# A nanobody against a DUF2249 domain

A phenylalanine sits between two acidic residues on a strand of our target, a DUF2249 domain-containing protein from Mycobacteriaceae. The binder is a nanobody, whose variable loops are called CDR1, CDR2 and CDR3. Every structure here is a model, and every effect on binding is calculated rather than measured.

Target sequence: MFMTLFDDPHAIDDTDEFDVRQIPKSQRHPMIFARFDALAAGESFVLVNSHDPIHLREEFARDRPGAYEWRYLEGSQSDRLWRIRIVRITEGDLLGLL

Starting nanobody: QVQLVESGGGLVQAGGSLRLSCAASGNIGSLRFMGWYRQTPGSQRELVATIFVDDGRLAGNTNYVDSVKGRFTISGDNAKNTVYLQMSSLKPEDTAVYYCNLLRLGGRGIYNYNYWGQGTQVTVSS

Predicted structure:
Amino acid sequence: MFMTLFDDPHAIDDTDEFDVRQIPKSQRHPMIFARFDALAAGESFVLVNSHDPIHLREEFARDRPGAYEWRYLEGSQSDRLWRIRIVRITEGDLLGLL
Amino acid sequence: QVQLVESGGGLVQAGGSLRLSCAASGNIGSLRFMGWYRQTPGSQRELVATIFVDDGRLAGNTNYVDSVKGRFTISGDNAKNTVYLQMSSLKPEDTAVYYCNLLRLGGRGIYNYNYWGQGTQVTVSS
């Protein structure tokens, strides 16, 4: 079994966290997509949310197919803390990962 | 350590236009959302428009609440750290206090800082 920093649920990444818990719910998804669309290829941010953002994940699969990587870093319903690294794979590119 | 100075509100007849400005100063970071919320008495603040600002890029993504799409335009002047809300085809239901907002990014989640201006009244008479 191969484990990387991105597979470690307790890994803490740098200063690129985007905590949406204080943003009105109706505006979270548009702002998350705005943050994602500003990434260059290979860049990423960490979404911080109070619940597992299953519907957001479905939107990414529908609206940005092949353009991103979705990696759970931390998820706890009891602590109401979910951290997901979202990576822009390549600019408008479905060809490669990493 | 962040100050937001709003201007441009006032009284206007329905169908008219206003332009709001918000100048930001202090430690605003290199990555931020800026935008406008509005509030009427007895209601929660409603997001009106946001723009994502990245100092390394000129144009940011914009978002609008459905009720203002096609009538309001948010834009920025990064040289002045200022955002504008051009409001056209104003309706009486646009009457509210409009607040500039800055959400500073680029830290850990505990360092997302949310700053508010003092508010500027927009009143649209029929």

Residues are numbered sequentially along each chain, without an antibody numbering scheme. Each round modifies the best design so far and is compared with it. At the outset this is the starting nanobody, which has no reliable placement on the target.

## The CDR1 and CDR3 loops

Problem 1. What does Leu31Asn, in the binder's CDR1, do?

Solution. Computed binding goes down, so Leu31 stays. A greasy side chain becomes polar, but neither version docks convincingly, leaving no contacts to explain the difference.

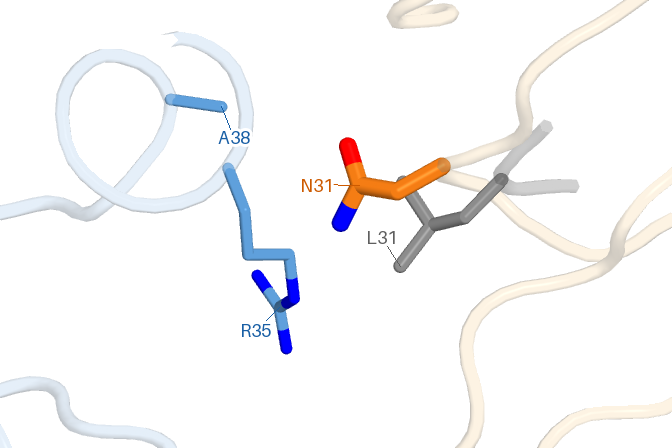
Leu31Asn with target Arg35 and Ala38, showing the old side chain in gray, the new one in orange and target residues in blue. Only one of the repeated predictions is pictured each time, with dashes for its possible hydrogen bonds; the text goes by what most predictions agree on, which may be fewer bonds.

Problem 2. How does Leu105Trp, in CDR3, fare?

Solution. This replacement is expected to reduce affinity and is dropped. Tryptophan is much bulkier than leucine, but with both placements uncertain, the cause is unclear.

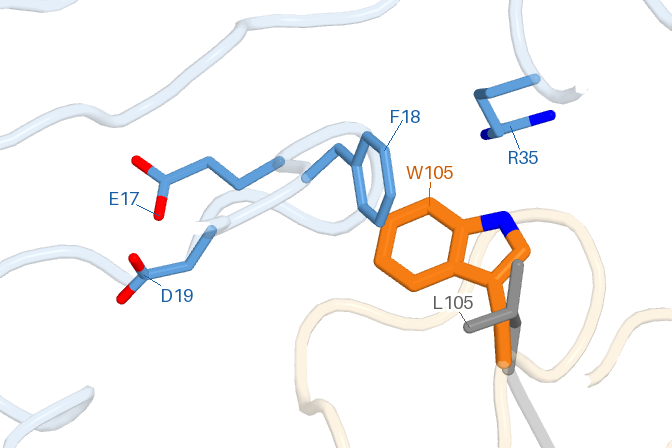
Leu105Trp with target Glu17, Phe18, Asp19 and Arg35.

Problem 3. What happens when Gly107Ser and Asn112Gln enter CDR3 together?

Solution. The modelled interface improves, and both replacements carry forward. The nanobody now has a credible position. Its Gln112 lies against target Asp19 and hydrogen-bonds to that residue's backbone, while its Ser107 grazes target Asp14. This round cannot divide the credit between them.

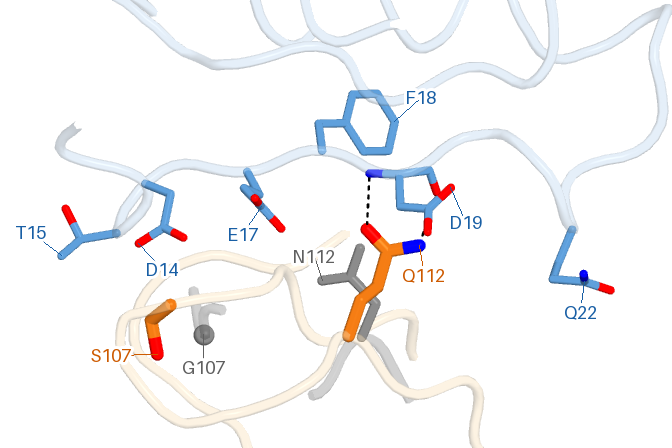
Gly107Ser and Asn112Gln with target Asp14, Glu17, Phe18 and Asp19.

## Around target Phe18, Ile23 and Met31

Problem 4. What is the effect of adding a hydroxyl in CDR1 through Phe33Tyr?

Solution. Computed binding goes down sharply, and Phe33 stays. Its ring rests on target Phe18, Met31 and Ala34, a nonpolar patch spanning strand and helix. With tyrosine, no dependable placement remains. The patch may offer the hydroxyl neither room nor a partner.

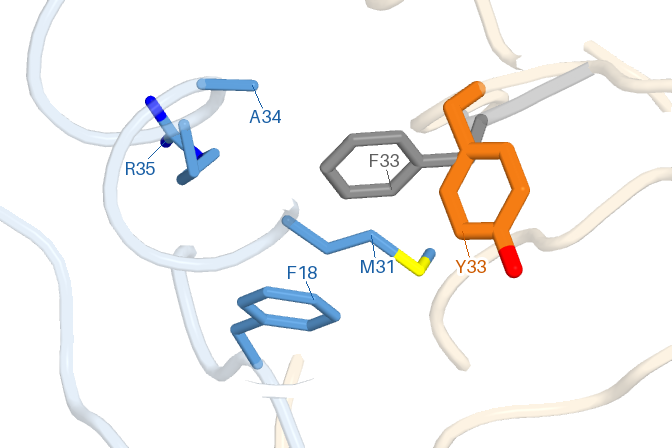
Phe33Tyr, overlaid on the earlier design's pose, with target Phe18, Met31, Ala34 and Arg35.

Problem 5. And Phe33Met, which offers a flexible, nonpolar chain?

Solution. The modelled interaction gets much weaker, so methionine is discarded. Docking again becomes uncertain. Hydrophobicity alone seems insufficient, and the flat shape of phenylalanine probably matters against target Phe18 and Met31.

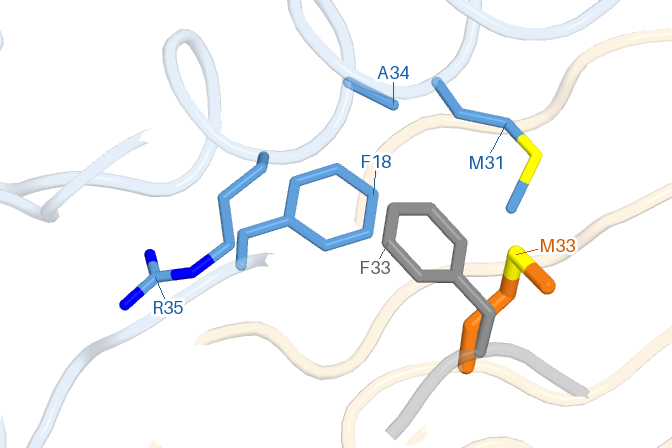
Phe33Met, overlaid on the earlier design's pose, with target Phe18, Met31, Ala34 and Arg35.

Problem 6. What follows from pairing Leu105Phe with Gly106Ser in CDR3?

Solution. The pair is expected to reduce affinity greatly, and neither is kept. The binder's Leu105 leans on target Phe18, and its Gly106 brushes target Asp16 and Glu17. The variant cannot be placed reliably. The ring could crowd the strand, or serine could restrict the loop's backbone, and the effects cannot be separated.

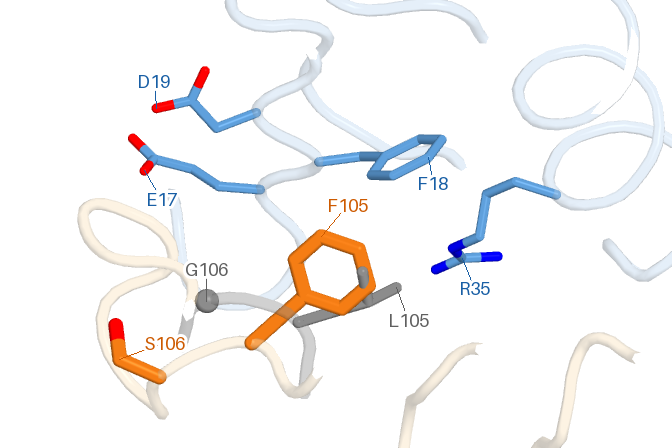
Leu105Phe and Gly106Ser, overlaid on the earlier design's pose, with target Glu17, Phe18, Asp19 and Arg35.

Problem 7. How does Leu105Tyr do by itself?

Solution. The modelled interface deteriorates badly, so leucine remains. Its contact with target Phe18 gives way to an uncertain placement even with the binder's Gly106 intact. A branched aliphatic side chain may fit here better than a rigid ring.

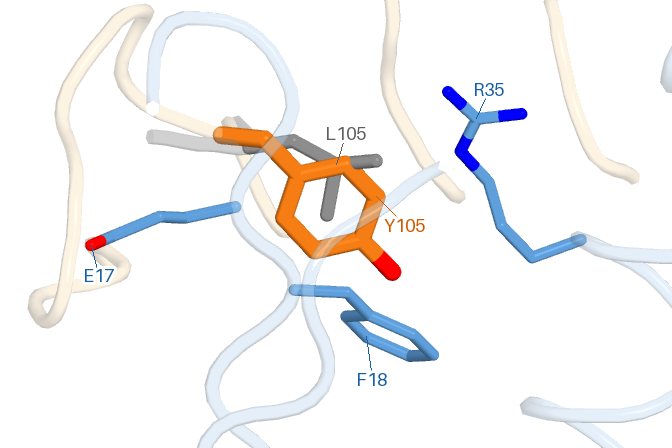
Leu105Tyr, overlaid on the earlier design's pose, with target Glu17, Phe18 and Arg35.

Problem 8. What about Leu103Phe, nearby in CDR3?

Solution. Computed binding goes down, and the replacement is set aside. The binder's Leu103 nestles against Ile23 in a target loop, a natural pairing of aliphatic groups. With phenylalanine the docking is unsettled, perhaps because space is limited.

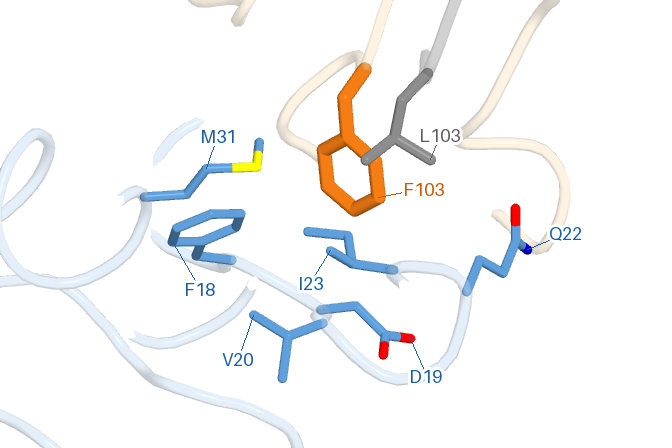
Leu103Phe with target Phe18, Gln22, Ile23 and Met31.

Problem 9. What does Leu103Trp do at the same position?

Solution. The modelled interaction gets far weaker, and Leu103 is retained. Again the contact with target Ile23 gives way to an unreliable placement. The bigger ring costs more, consistent with a size limit.

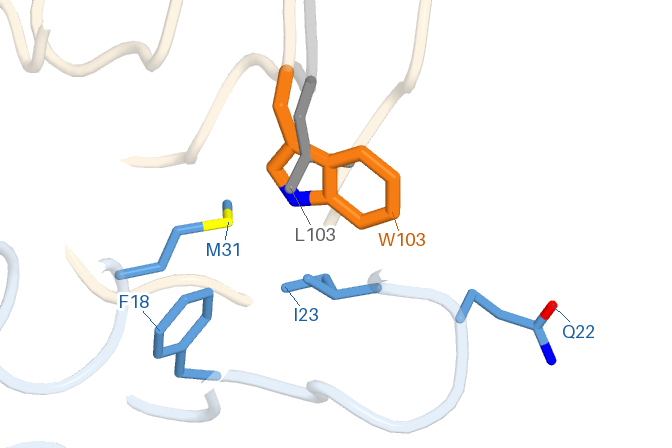
Leu103Trp with target Phe18, Gln22, Ile23 and Met31.

## The CDR2 loop

Problem 10. What comes of introducing a positive charge with Gly56Arg?

Solution. It is expected to enhance affinity and joins the best design so far. Glycine makes no lasting contact, whereas arginine forms a salt bridge with Glu43 on a target strand. Its length and charge probably bring this acidic partner within reach.

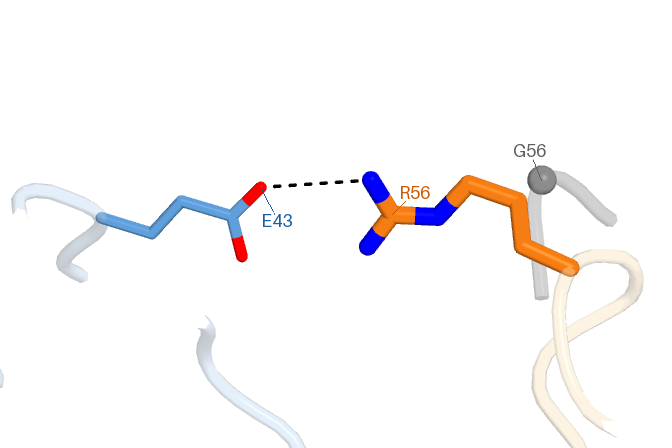
Gly56Arg with target Glu43.

## The Phe18 strand and its neighbouring helix

Problem 11. How does the smaller side chain of Phe33Val fare in CDR1?

Solution. Computed binding goes down steeply, so Phe33 stays. Valine still touches target Met31 but loses target Phe18, and the nanobody shifts. Its Phe52 picks up target Ala34, while its Asn61 loses a hydrogen bond to that alanine's backbone. Valine seems too short to span the patch.

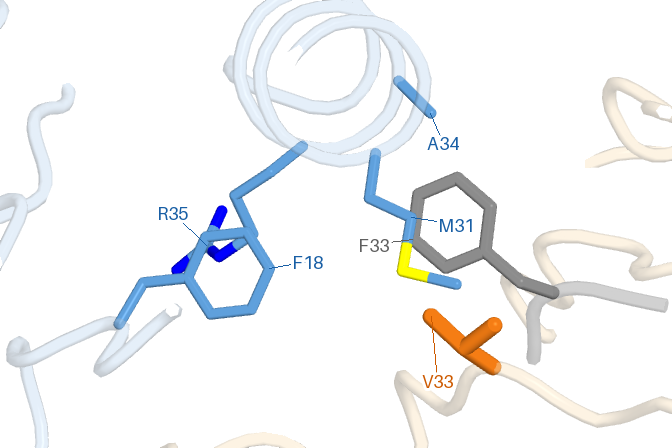
Phe33Val with target Phe18, Met31, Ala34 and Arg35.

Problem 12. What if Gln112Asn restores the original residue in CDR3?

Solution. The modelled interface deteriorates markedly, and glutamine is kept. Asparagine makes the same contacts with target Asp19, but the nanobody moves. Its Asn61 trades the hydrogen bond to target Ala34 for contact with Asp37 and Ala38, and its Arg108 approaches the like-charged target Arg83. Glutamine's extra methylene may let it reach Asp19 without displacing the binder. Position 112 therefore matters in its own right, while Ser107 remains untested alone.

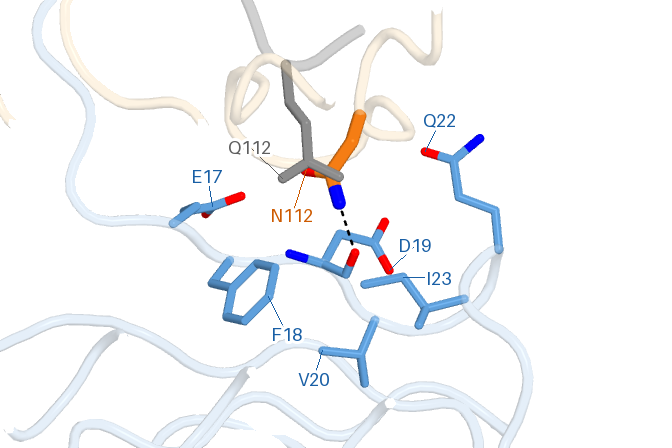
Gln112Asn with target Phe18, Asp19, Gln22 and Ile23.

Problem 13. What does Leu31Asn do in the present background?

Solution. This time computed binding goes up, and Asn31 carries forward. Leucine only skims target Arg35, while asparagine lightly touches both Arg35 and Asp16, charged neighbours that may suit an amide. Elsewhere, the binder's Gly106 gains a backbone-to-backbone hydrogen bond with target Glu17. Such faint local contacts explain little, but the contrast with round 1 shows that a replacement's effect depends on the rest of the design.

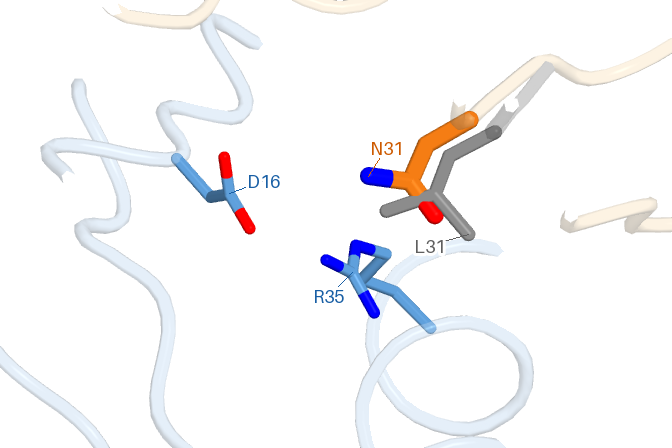
Leu31Asn with target Asp16 and Arg35.

Problem 14. What happens with Thr50Phe, in CDR2?

Solution. The modelled interaction gets stronger, and Phe50 is adopted. Threonine hardly reaches target Met31, whereas the ring covers Pro30, Met31 and Ala34, probably burying more of the helix's nonpolar face. The binder's Tyr37 also gains a hydrogen bond to target Gln27, and its Arg108 settles against target Thr15. In exchange, binder Phe33 loses contact with Ala34, and binder Asn63 with Pro30.

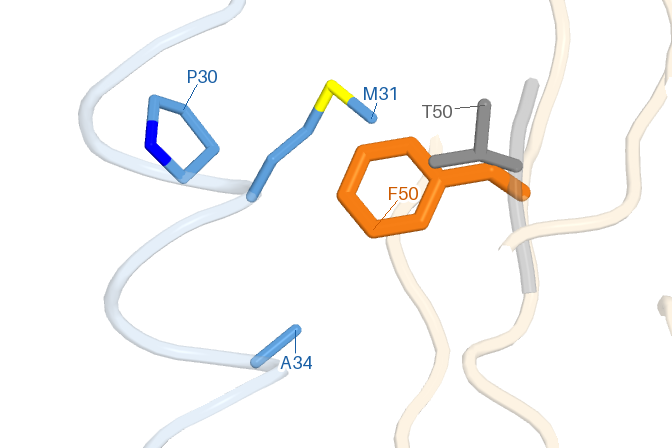
Thr50Phe with target Pro30, Met31 and Ala34.

## CDR3 along target Thr15 to Asp19

Problem 15. What is the effect of Arg108Lys, which preserves the charge?

Solution. Computed binding is essentially unchanged, so the best design so far keeps arginine. Arg108 rests on target Thr15 and hydrogen-bonds to it through the binder's backbone, while lysine merely grazes target Asp13. The Thr15 contacts appear dispensable.

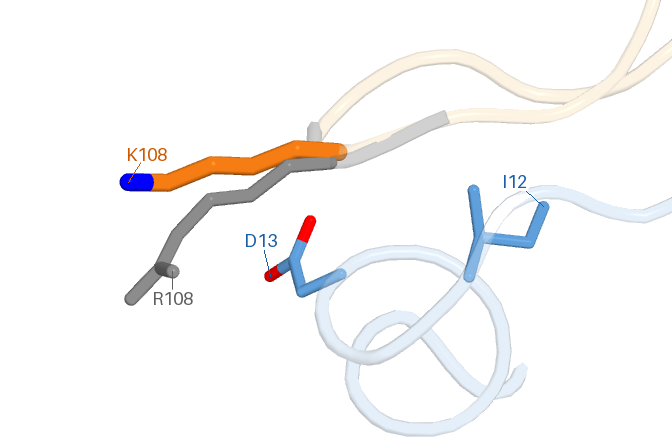
Arg108Lys, with the earlier binder overlaid on the new pose, beside target Ile12 and Asp13.

Problem 16. How does Leu105His, a small polar ring, fare?

Solution. It is expected to reduce affinity substantially and is not kept. Histidine maintains contact with target Phe18 and adds a hydrogen bond to the backbone of target Asp19, but the nanobody shifts. Although its Leu103 regains contact with target Ile23, its Gly106 loses the bond to Glu17 and its Arg108 no longer rests on Thr15. The new hydrogen bond seems to come at the expense of the loop's overall fit.

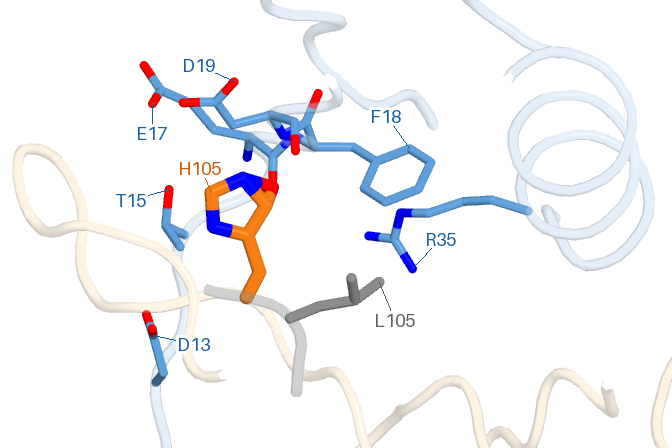
Leu105His with target Thr15, Glu17, Phe18 and Asp19.

## What this target wants

The best design overall comes from round 14 and carries Leu31Asn, Thr50Phe, Gly56Arg, Gly107Ser and Asn112Gln. Its interface is modelled with confidence, and its predicted binding is far better than the starting nanobody's.

Final nanobody: QVQLVESGGGLVQAGGSLRLSCAASGNIGSNRFMGWYRQTPGSQRELVAFIFVDDRRLAGNTNYVDSVKGRFTISGDNAKNTVYLQMSSLKPEDTAVYYCNLLRLGSRGIYQYNYWGQGTQVTVSS

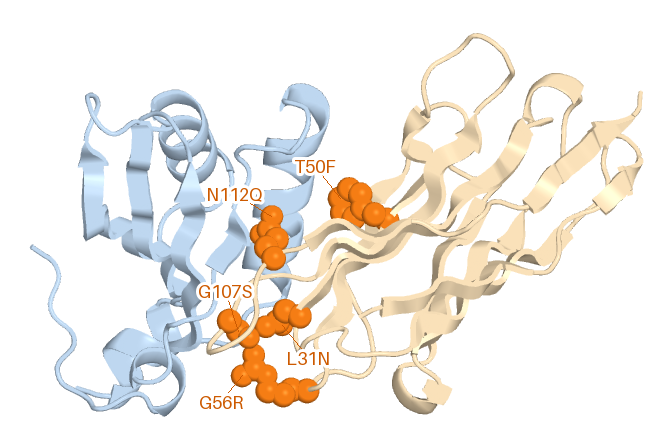
The final complex, with the target in pale blue, the binder in pale orange and side chains that differ from the start as orange spheres.

The predictions favor close nonpolar coverage of target Phe18 and the adjacent helix. On the binder, that means phenylalanine at 33 against Phe18 and Met31, phenylalanine at 50 over Pro30, Met31 and Ala34, and leucine at 103 and 105. Binder Phe52 extends the coverage to Arg35 and Ala38, and framework Tyr37 and Leu47 meet Gln27, though these three are never varied.

Around this core, the predictions favor polar partners of suitable reach: glutamine at 112 for the target's Asp19 backbone, arginine at 56 for Glu43, and asparagine at 31 once the binder has a settled position. Binder Gly106 and Arg57 add hydrogen bonds to the target backbone at Glu17 and Ala38, respectively. Position 108 accepts arginine or lysine.

The models argue against aromatic rings at 103 or 105, against tyrosine, methionine or valine at 33, and against shortening Gln112 to asparagine. They favor new contacts that leave the nanobody seated across both strand and helix.